# Designing a nanobody against RsbW

The target is the serine-protein kinase RsbW from Eubacteriales.

Target sequence: MKSNEFIFYGLSGHNKVIDKIIAELNAHKQDFDIRLILTEALTNAFKHGNNMNKDKPIYLRYFYNDESVKFEISDSGNGFKNLIIEEQLENGDLLSDGGRGLFIIKSLSDKIELKKNTLIIQKCLSA

Starting nanobody, numbered sequentially along the chain: QWQLVESGGGLVQAGGSLRLSCTASGFSVGDNVMGWYRQTAGNEREWVAFILFSEFLIYADSVEGRFTISRDNAKNTVYLQMNSLKPEDTAVYYCAALKPLRRRRGVETYWGQGTPVTVSS

Predicted starting complex, target first:
């Protein structure tokens, strides 16, 4: 099991970081899914978790082997947005901006979990 | 009924430019993940460029810096501006809309009919 971490202040440079992650994972077949997942997750953390405050960090950690990756995206919020979004995902309600992004992340991943200020995403790499 | 209609394909010399258009009906392009795929002969469709819910743009490595995706919500249309075209860009280009499946994993992809682009050397 290997792991790595990136820290973001705002969203500057996120495309280049995602390029590095895809290369590290050797995940060329999942390129589109991973780019979409991480871009939406980081944007959700910035816009809805940190309220667009560039002074607050966003942590992207990931843990992987040849078969799968687990991404953990932590914002600096108190986790209240995650409780609201979790309810919307369960009810199929796509009215919130954060809910639409998380809904497509869920659709492209194998597992999604919201814990306090952390979004956890599991994605299979072997298919 | 979700429908997508592409236009703007054709024959162009290497180094040239084309602008592809995709007009949607039955749904709003501003409410969906929209983008473009292309398919070369004998190969699977490959993604090219997408506009995400976050309004962020993603591009395949082979086209980044040369292609620009945009949308006009008032015209319900998505565009692909293709500059500095190479013979390797020769393909049928498909507009796509991703509709997440409700209550389960996966997306349903809606396709247009495709618009052929040929880049001659």
């Amino acid at each position: 099991m290997k792991s790595n971490e990136f820290i973001f202040y705002g969203l500057s440079g996120h495309n280049k970081v995602i390029d590095k992650i895809i290369a590290e994972l050797n995940a060329h077949k999942q390129d589109f899914d991973i780019r979409l997942i991480l871009t939406e997750a980081l944007t959700n953390a910035f816009k809805h978790g940190n309220n667009m405050n560039k002074d607050k960090p966003i942590y992207l950690r990931y843990f992987y082997n040849d078969e799968s990756v687990k991404f953990e995206i932590s914002d600096s919020g108190n986790g209240f947005k995650n409780l609201i979004i979790e309810e919307q995902l369960e009810n199929g309600d796509l009215l919130s901006d954060g809910g639409r992004g998380l809904f497509i992340i869920k659709s492209l991943s194998d597992k999604i979990e919201l814990k306090k200020n952390t979004l956890i995403i599991q994605k299979c790499l072997s298919a | 009924q979700w429908q997508l209609v592409e236009s703007g394909g054709g024959l162009v010399q290497a180094g040239g430019s084309l602008r592809l258009s995709c007009t949607a009906s039955g749904f709003s392009v501003g409410d969906n993940v929209m983008g473009w795929y292309r398919q070369t002969a004998g190969n699977e469709r490959e993604w090219v460029a997408f506009i995400l819910f976050s309004e962020f743009l993603i591009y395949a490595d082979s086209v980044e810096g040369r292609f620009t995706i945009s949308r006009d919500n008032a015209k319900n249309t998505v565009y692909l501006q293709m500059n500095s075209l190479k013979p390797e860009d020769t393909a049928v280009y498909y507009c796509a809309a991703l509709k997440p499946l409700r209550r389960r994993r996966g997306v349903e992809t809606y396709w247009g009919q495709g618009t052929p682009v040929t880049v001659s050397s």

All structures and effects on binding are computed predictions, not measurements.

## Design 1: R105K

Problem: In the binder's CDR3, R105 rests against target D110 and hydrogen-bonds to its backbone, close to the like charge of target K106. Assess whether R105K damages predicted binding.

Solution: It doesn't; predicted binding is stable, and the start remains the working design. Lysine only grazes target S107, S109 and D110, so arginine's hydrogen bond seems dispensable.

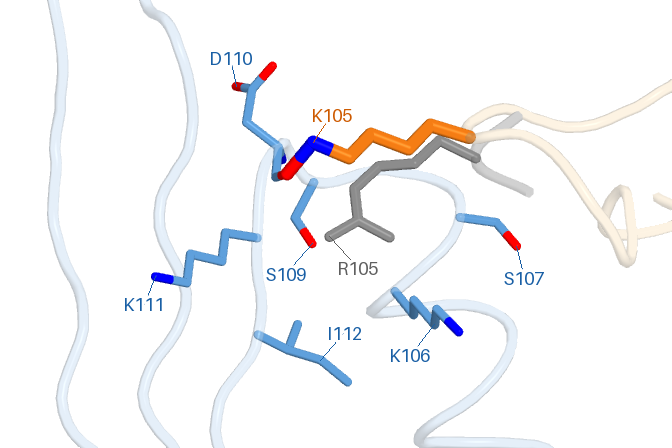
R105K, with the old side chain gray, the new one orange, and target residues including K106, S107 and D110 blue. Throughout, dashed lines are the polar contacts of just the one model drawn; the text follows the consensus of the predictions, so the two can differ.

## Design 2: V107I

Problem: Binder V107, in CDR3, touches target L108. Is the V107I variant predicted to bind more poorly than the working design?

Solution: No, it is modelled as an equivalent binder, and valine stays. Isoleucine reaches target I104 and S107 as well as L108, but the added contact brings no evident benefit.

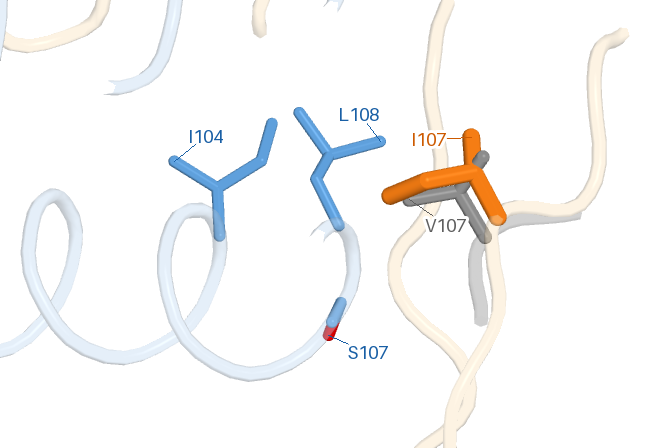
V107I beside target I104, S107 and L108.

## Design 3: F53W

Problem: In the binder's CDR2, F53 lies against target R100, G101 and I104, and its backbone hydrogen-bonds to target E40. Does F53W give better predicted affinity?

Solution: No, predicted affinity is poorer, and the replacement is dropped. Tryptophan touches target D97, R100 and G101 but loses I104 and the E40 bond. Its larger ring may displace the loop.

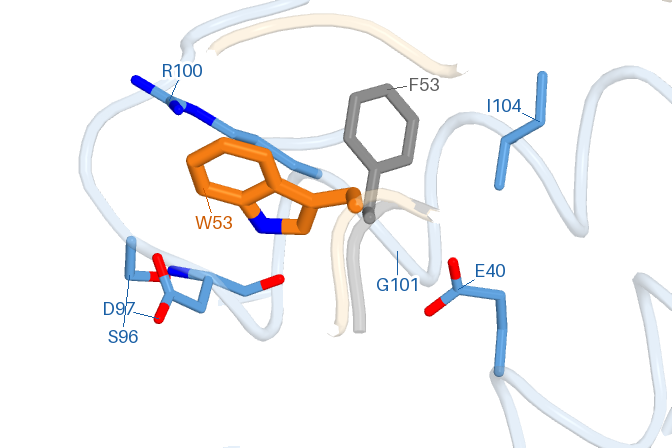
F53W among target E40, D97, R100, G101 and I104.

## Design 4: F53L

Problem: F53L puts a smaller, aliphatic side chain where the binder's ring meets target R100, G101 and I104. Assess whether this harms modelled binding.

Solution: It doesn't; modelled binding holds steady, and the working design is unchanged. Leucine gives up target G101 but keeps R100, I104 and the backbone bond to E40, suggesting that a ring is not essential.

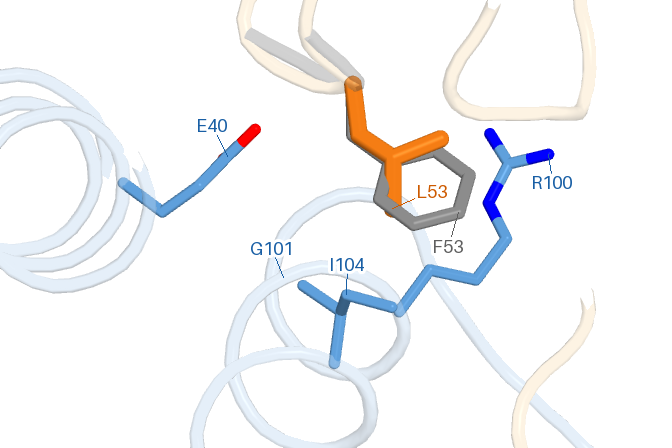
F53L with target E40, R100, G101 and I104.

## Design 5: D31L

Problem: Binder D31, in CDR1, forms a salt bridge with target R100. Is the D31L variant expected to be a poorer binder?

Solution: No, it is predicted to bind equally well, and aspartate stays. Leucine gives up the bridge and leans on target D93. The bridge may be worth little, as is common where water competes for the charges.

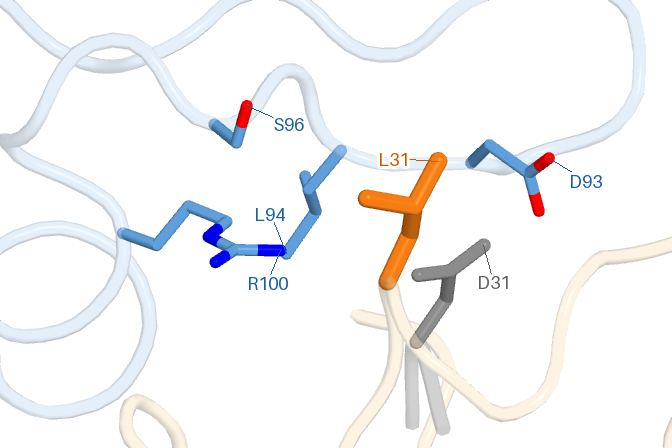
D31L near target D93, L94, S96 and R100.

## Design 6: D31N

Problem: D31N keeps the shape of binder D31 but removes the charge that pairs with target R100. Does it raise computed affinity?

Solution: No, computed affinity is about equal, so it is not adopted. Asparagine hydrogen-bonds to target R100, while binder P100 loses contact with target I104. A neutral side chain appears sufficient here.

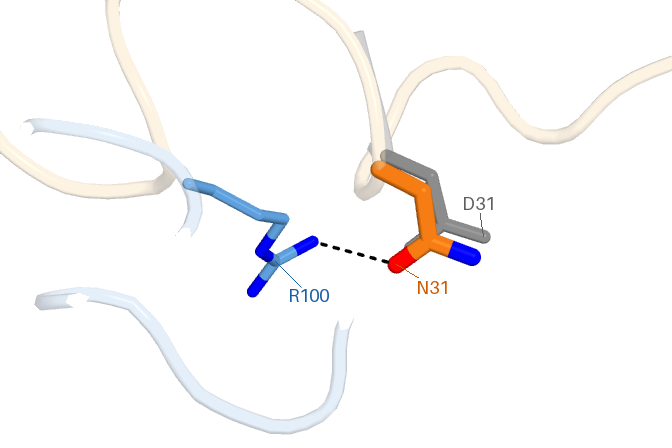
D31N next to target R100.

## Design 7: L52Y

Problem: Binder L52, in CDR2, nestles against L36, T39 and E40 on a target helix. Assess whether L52Y damages predicted binding.

Solution: It does; predicted binding suffers greatly, and leucine stays. The variant cannot be placed reliably on the target, so its contacts are unknown. Tyrosine is probably too bulky for the space leucine fills.

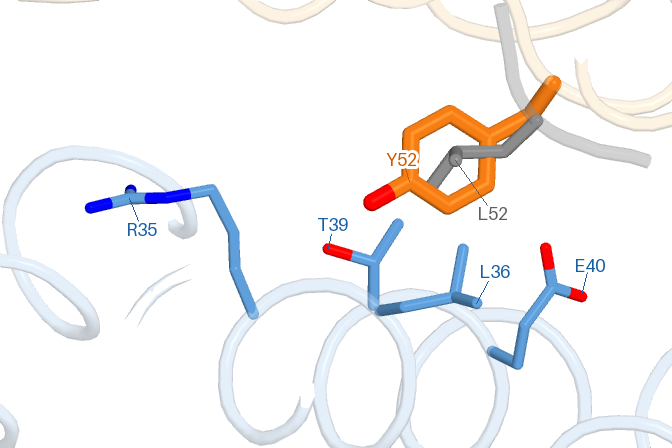
L52Y with target R35, L36, T39 and E40.

## Design 8: D31S

Problem: D31S shortens and neutralizes the binder side chain that bridges to target R100. Is this variant a poorer binder in the predictions?

Solution: No, it is computed to be equivalent, and the working design stands. Serine hardly reaches target R100. Together with leucine and asparagine, it suggests that the salt bridge contributes little.

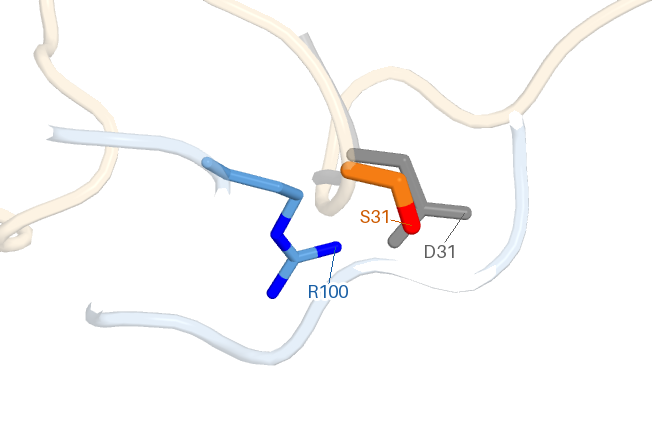
D31S and target R100.

## Design 9: S54K

Problem: Binder S54, in CDR2, sits against target T43 and hydrogen-bonds through its backbone to target E40. Does S54K give better predicted affinity?

Solution: No, predicted affinity is far poorer, and serine is kept. No trustworthy arrangement of the complex emerges. Although target E40 offers an opposite charge, a long lysine may not fit so close to the helix.

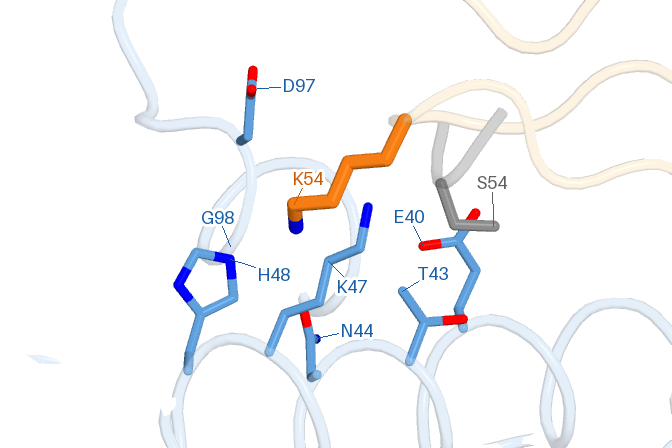
S54K among target E40, T43, N44, K47 and D97.

## Design 10: V107N

Problem: V107N places a polar amide where the binder's valine meets target L108. Assess whether it weakens modelled binding.

Solution: It does; modelled binding falls sharply, so valine remains. The complex is too uncertain for its contacts to be read. Since isoleucine is tolerated, the likely cost is bringing a polar group against a hydrophobic patch.

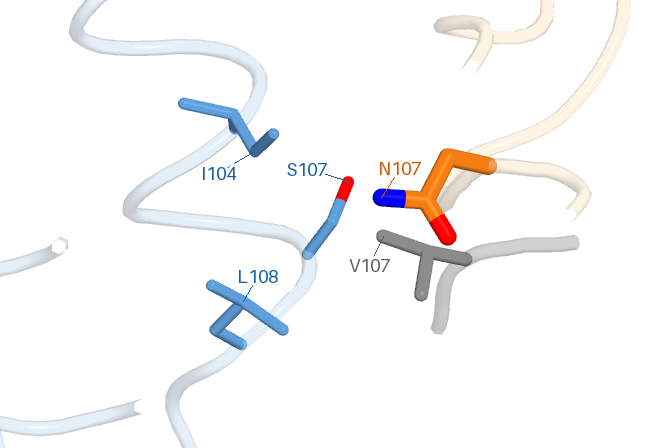
V107N laid onto the earlier design's pose, with target I104, S107 and L108.

## Design 11: F53Y

Problem: F53Y adds a hydroxyl to the binder ring that contacts target R100, G101 and I104. Is this variant predicted to be a poorer binder?

Solution: No, it is predicted to be a better one, and it becomes the working design. Tyrosine keeps target R100, I104 and the backbone bond to E40, but not G101. Binder D31 gains a backbone hydrogen bond to target R100, while binder D61 approaches the like charge of target D31. The new bond may help; tyrosine's own contacts do not explain the gain.

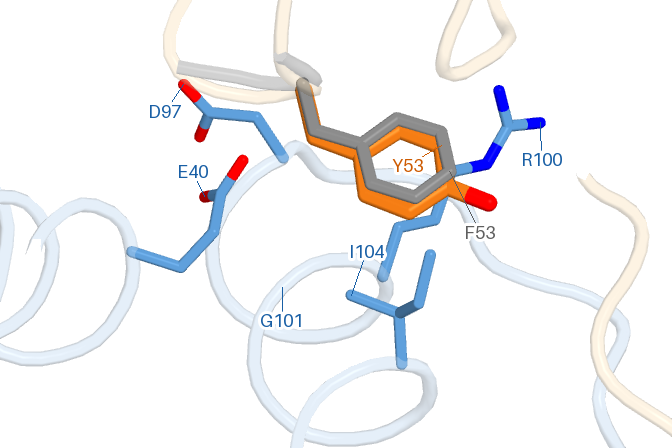
F53Y with target E40, D97, R100, G101 and I104.

## Design 12: I58L

Problem: Binder I58, in CDR2, rests on target F32 and L36. Does I58L give better computed affinity than the working design has?

Solution: No, computed affinity is poorer, and isoleucine stays. Leucine touches target T39 instead. Binder F56 also loses target T43, and binder D31 loses its backbone bond to target R100. Isoleucine's branching probably fits the hydrophobic surface better.

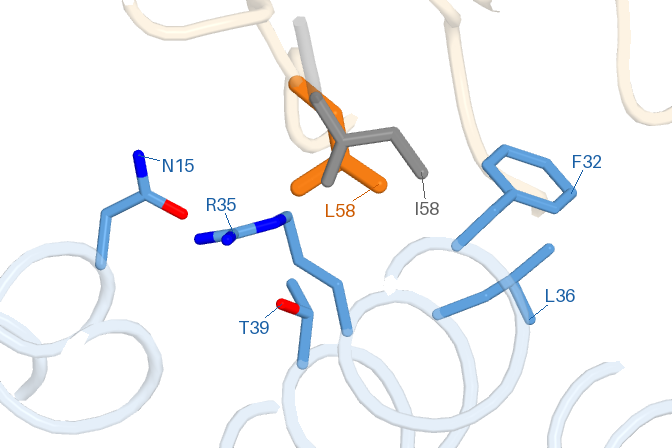
I58L beside target F32, R35, L36 and T39.

## Design 13: Y53V

Problem: Binder Y53 contacts target R100 and I104, with its backbone bonded to target E40. Assess whether Y53V damages predicted binding.

Solution: It does; predicted binding suffers, and tyrosine is retained. Valine touches only target R100. Binder positions 53 and 54 both lose their backbone bonds to target E40, and binder D31 loses its own to target R100. Short, β-branched valine may be unable to reach target I104 and keep the loop seated.

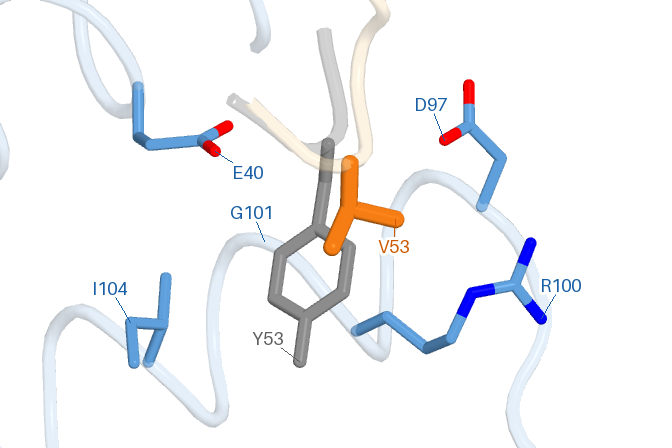
Y53V near target E40, R100 and I104.

## Design 14: P100F

Problem: Binder P100, in CDR3, lies against target F103 and I104. Is the P100F variant expected to bind more poorly than the working design?

Solution: Yes, it is predicted to be a far poorer binder, and proline stays. Phenylalanine adds target S107 and L108 to those contacts, and binder R102 meets target F103. However, binder V33 leaves target I104, and the backbone bonds from binder Y53 to target E40 and from binder D31 to target R100 disappear. Extra bulk, or the loss of proline's rigidity, may unseat the neighbouring loops.

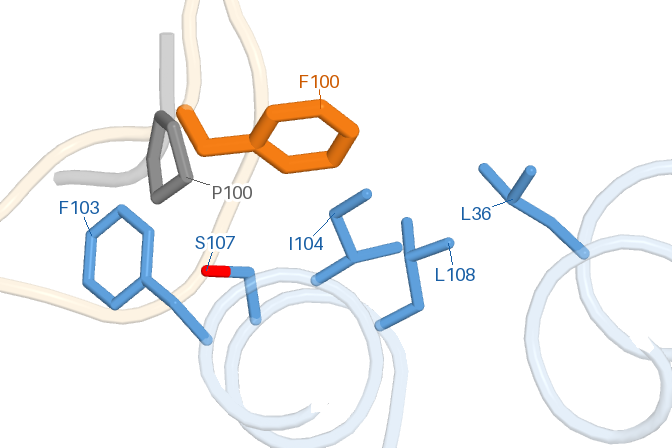
P100F among target L36, F103, I104, S107 and L108.

## Design 15: V33L

Problem: Binder V33, in CDR1, touches target I104. Does V33L give better predicted affinity than the working design has?

Solution: Yes, predicted affinity is better, and V33L joins F53Y in the working design. Leucine touches both L36 and I104 of the target, probably filling hydrophobic space between their helices. That apparently outweighs losing binder D31's salt bridge to target R100 and binder V107's contact with target L108.

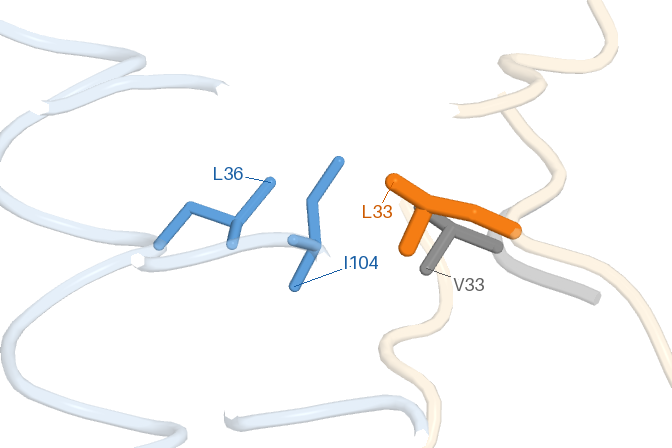
V33L with target L36 and I104.

## Design 16: G30R

Problem: Binder G30, in CDR1, only brushes target R100. Is the G30R variant modelled as a poorer binder?

Solution: No, it is predicted to be equivalent, and glycine stays. Arginine also makes scant contact with target R100, although binder D31 regains its salt bridge there. The position seems too peripheral for this replacement to matter.

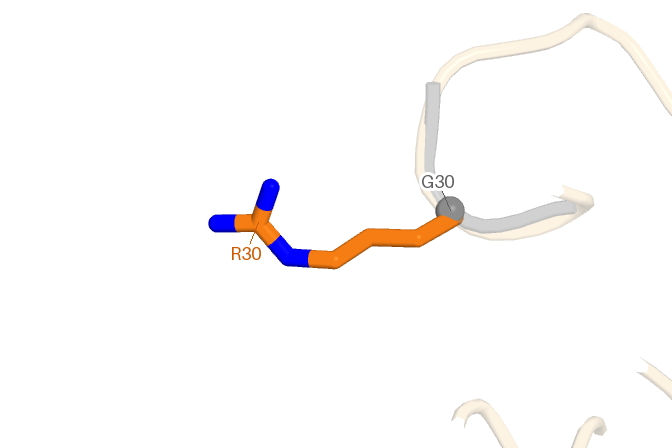
G30R, with no target residue close enough to be drawn.

## The final design

The best design overall is V33L+F53Y. It is predicted to bind far better than the start, and its interface is modelled with confidence.

Final sequence: QWQLVESGGGLVQAGGSLRLSCTASGFSVGDNLMGWYRQTAGNEREWVAFILYSEFLIYADSVEGRFTISRDNAKNTVYLQMNSLKPEDTAVYYCAALKPLRRRRGVETYWGQGTPVTVSS

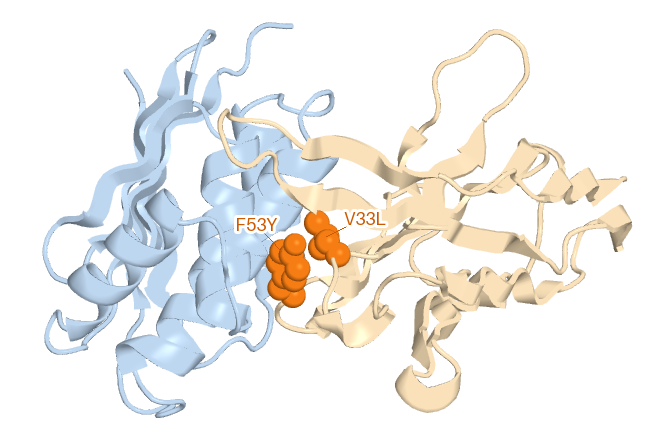
The final complex, with the target pale blue, the binder pale orange and the V33L+F53Y side chains as orange spheres.

## What RsbW wants from a binder

The predictions favor closely fitted hydrophobic side chains over target F32, L36, F103 and I104. On the binder, that means leucine at 33 and 52, isoleucine at 58 and proline at 100. Valine or isoleucine suits position 107, although its contact with target L108 is absent from the final model. Binder W47, F50 and L98 also cover target F32, and binder F56 meets target L11, H14 and T39, but these positions are untested.

The predictions also favor keeping the backbone of binder positions 53 and 54 bonded to target E40. Tyrosine does best at 53, with phenylalanine and leucine acceptable, and small serine suits 54. Binder positions 30, 31 and 105 tolerate the replacements tried.

They disfavor much larger side chains at binder positions 52, 54 and 100, tryptophan or valine at 53, leucine at 58, and polar asparagine at 107. Overall, hydrophobic fit and backbone hydrogen bonds appear to count for more than the salt bridge to target R100.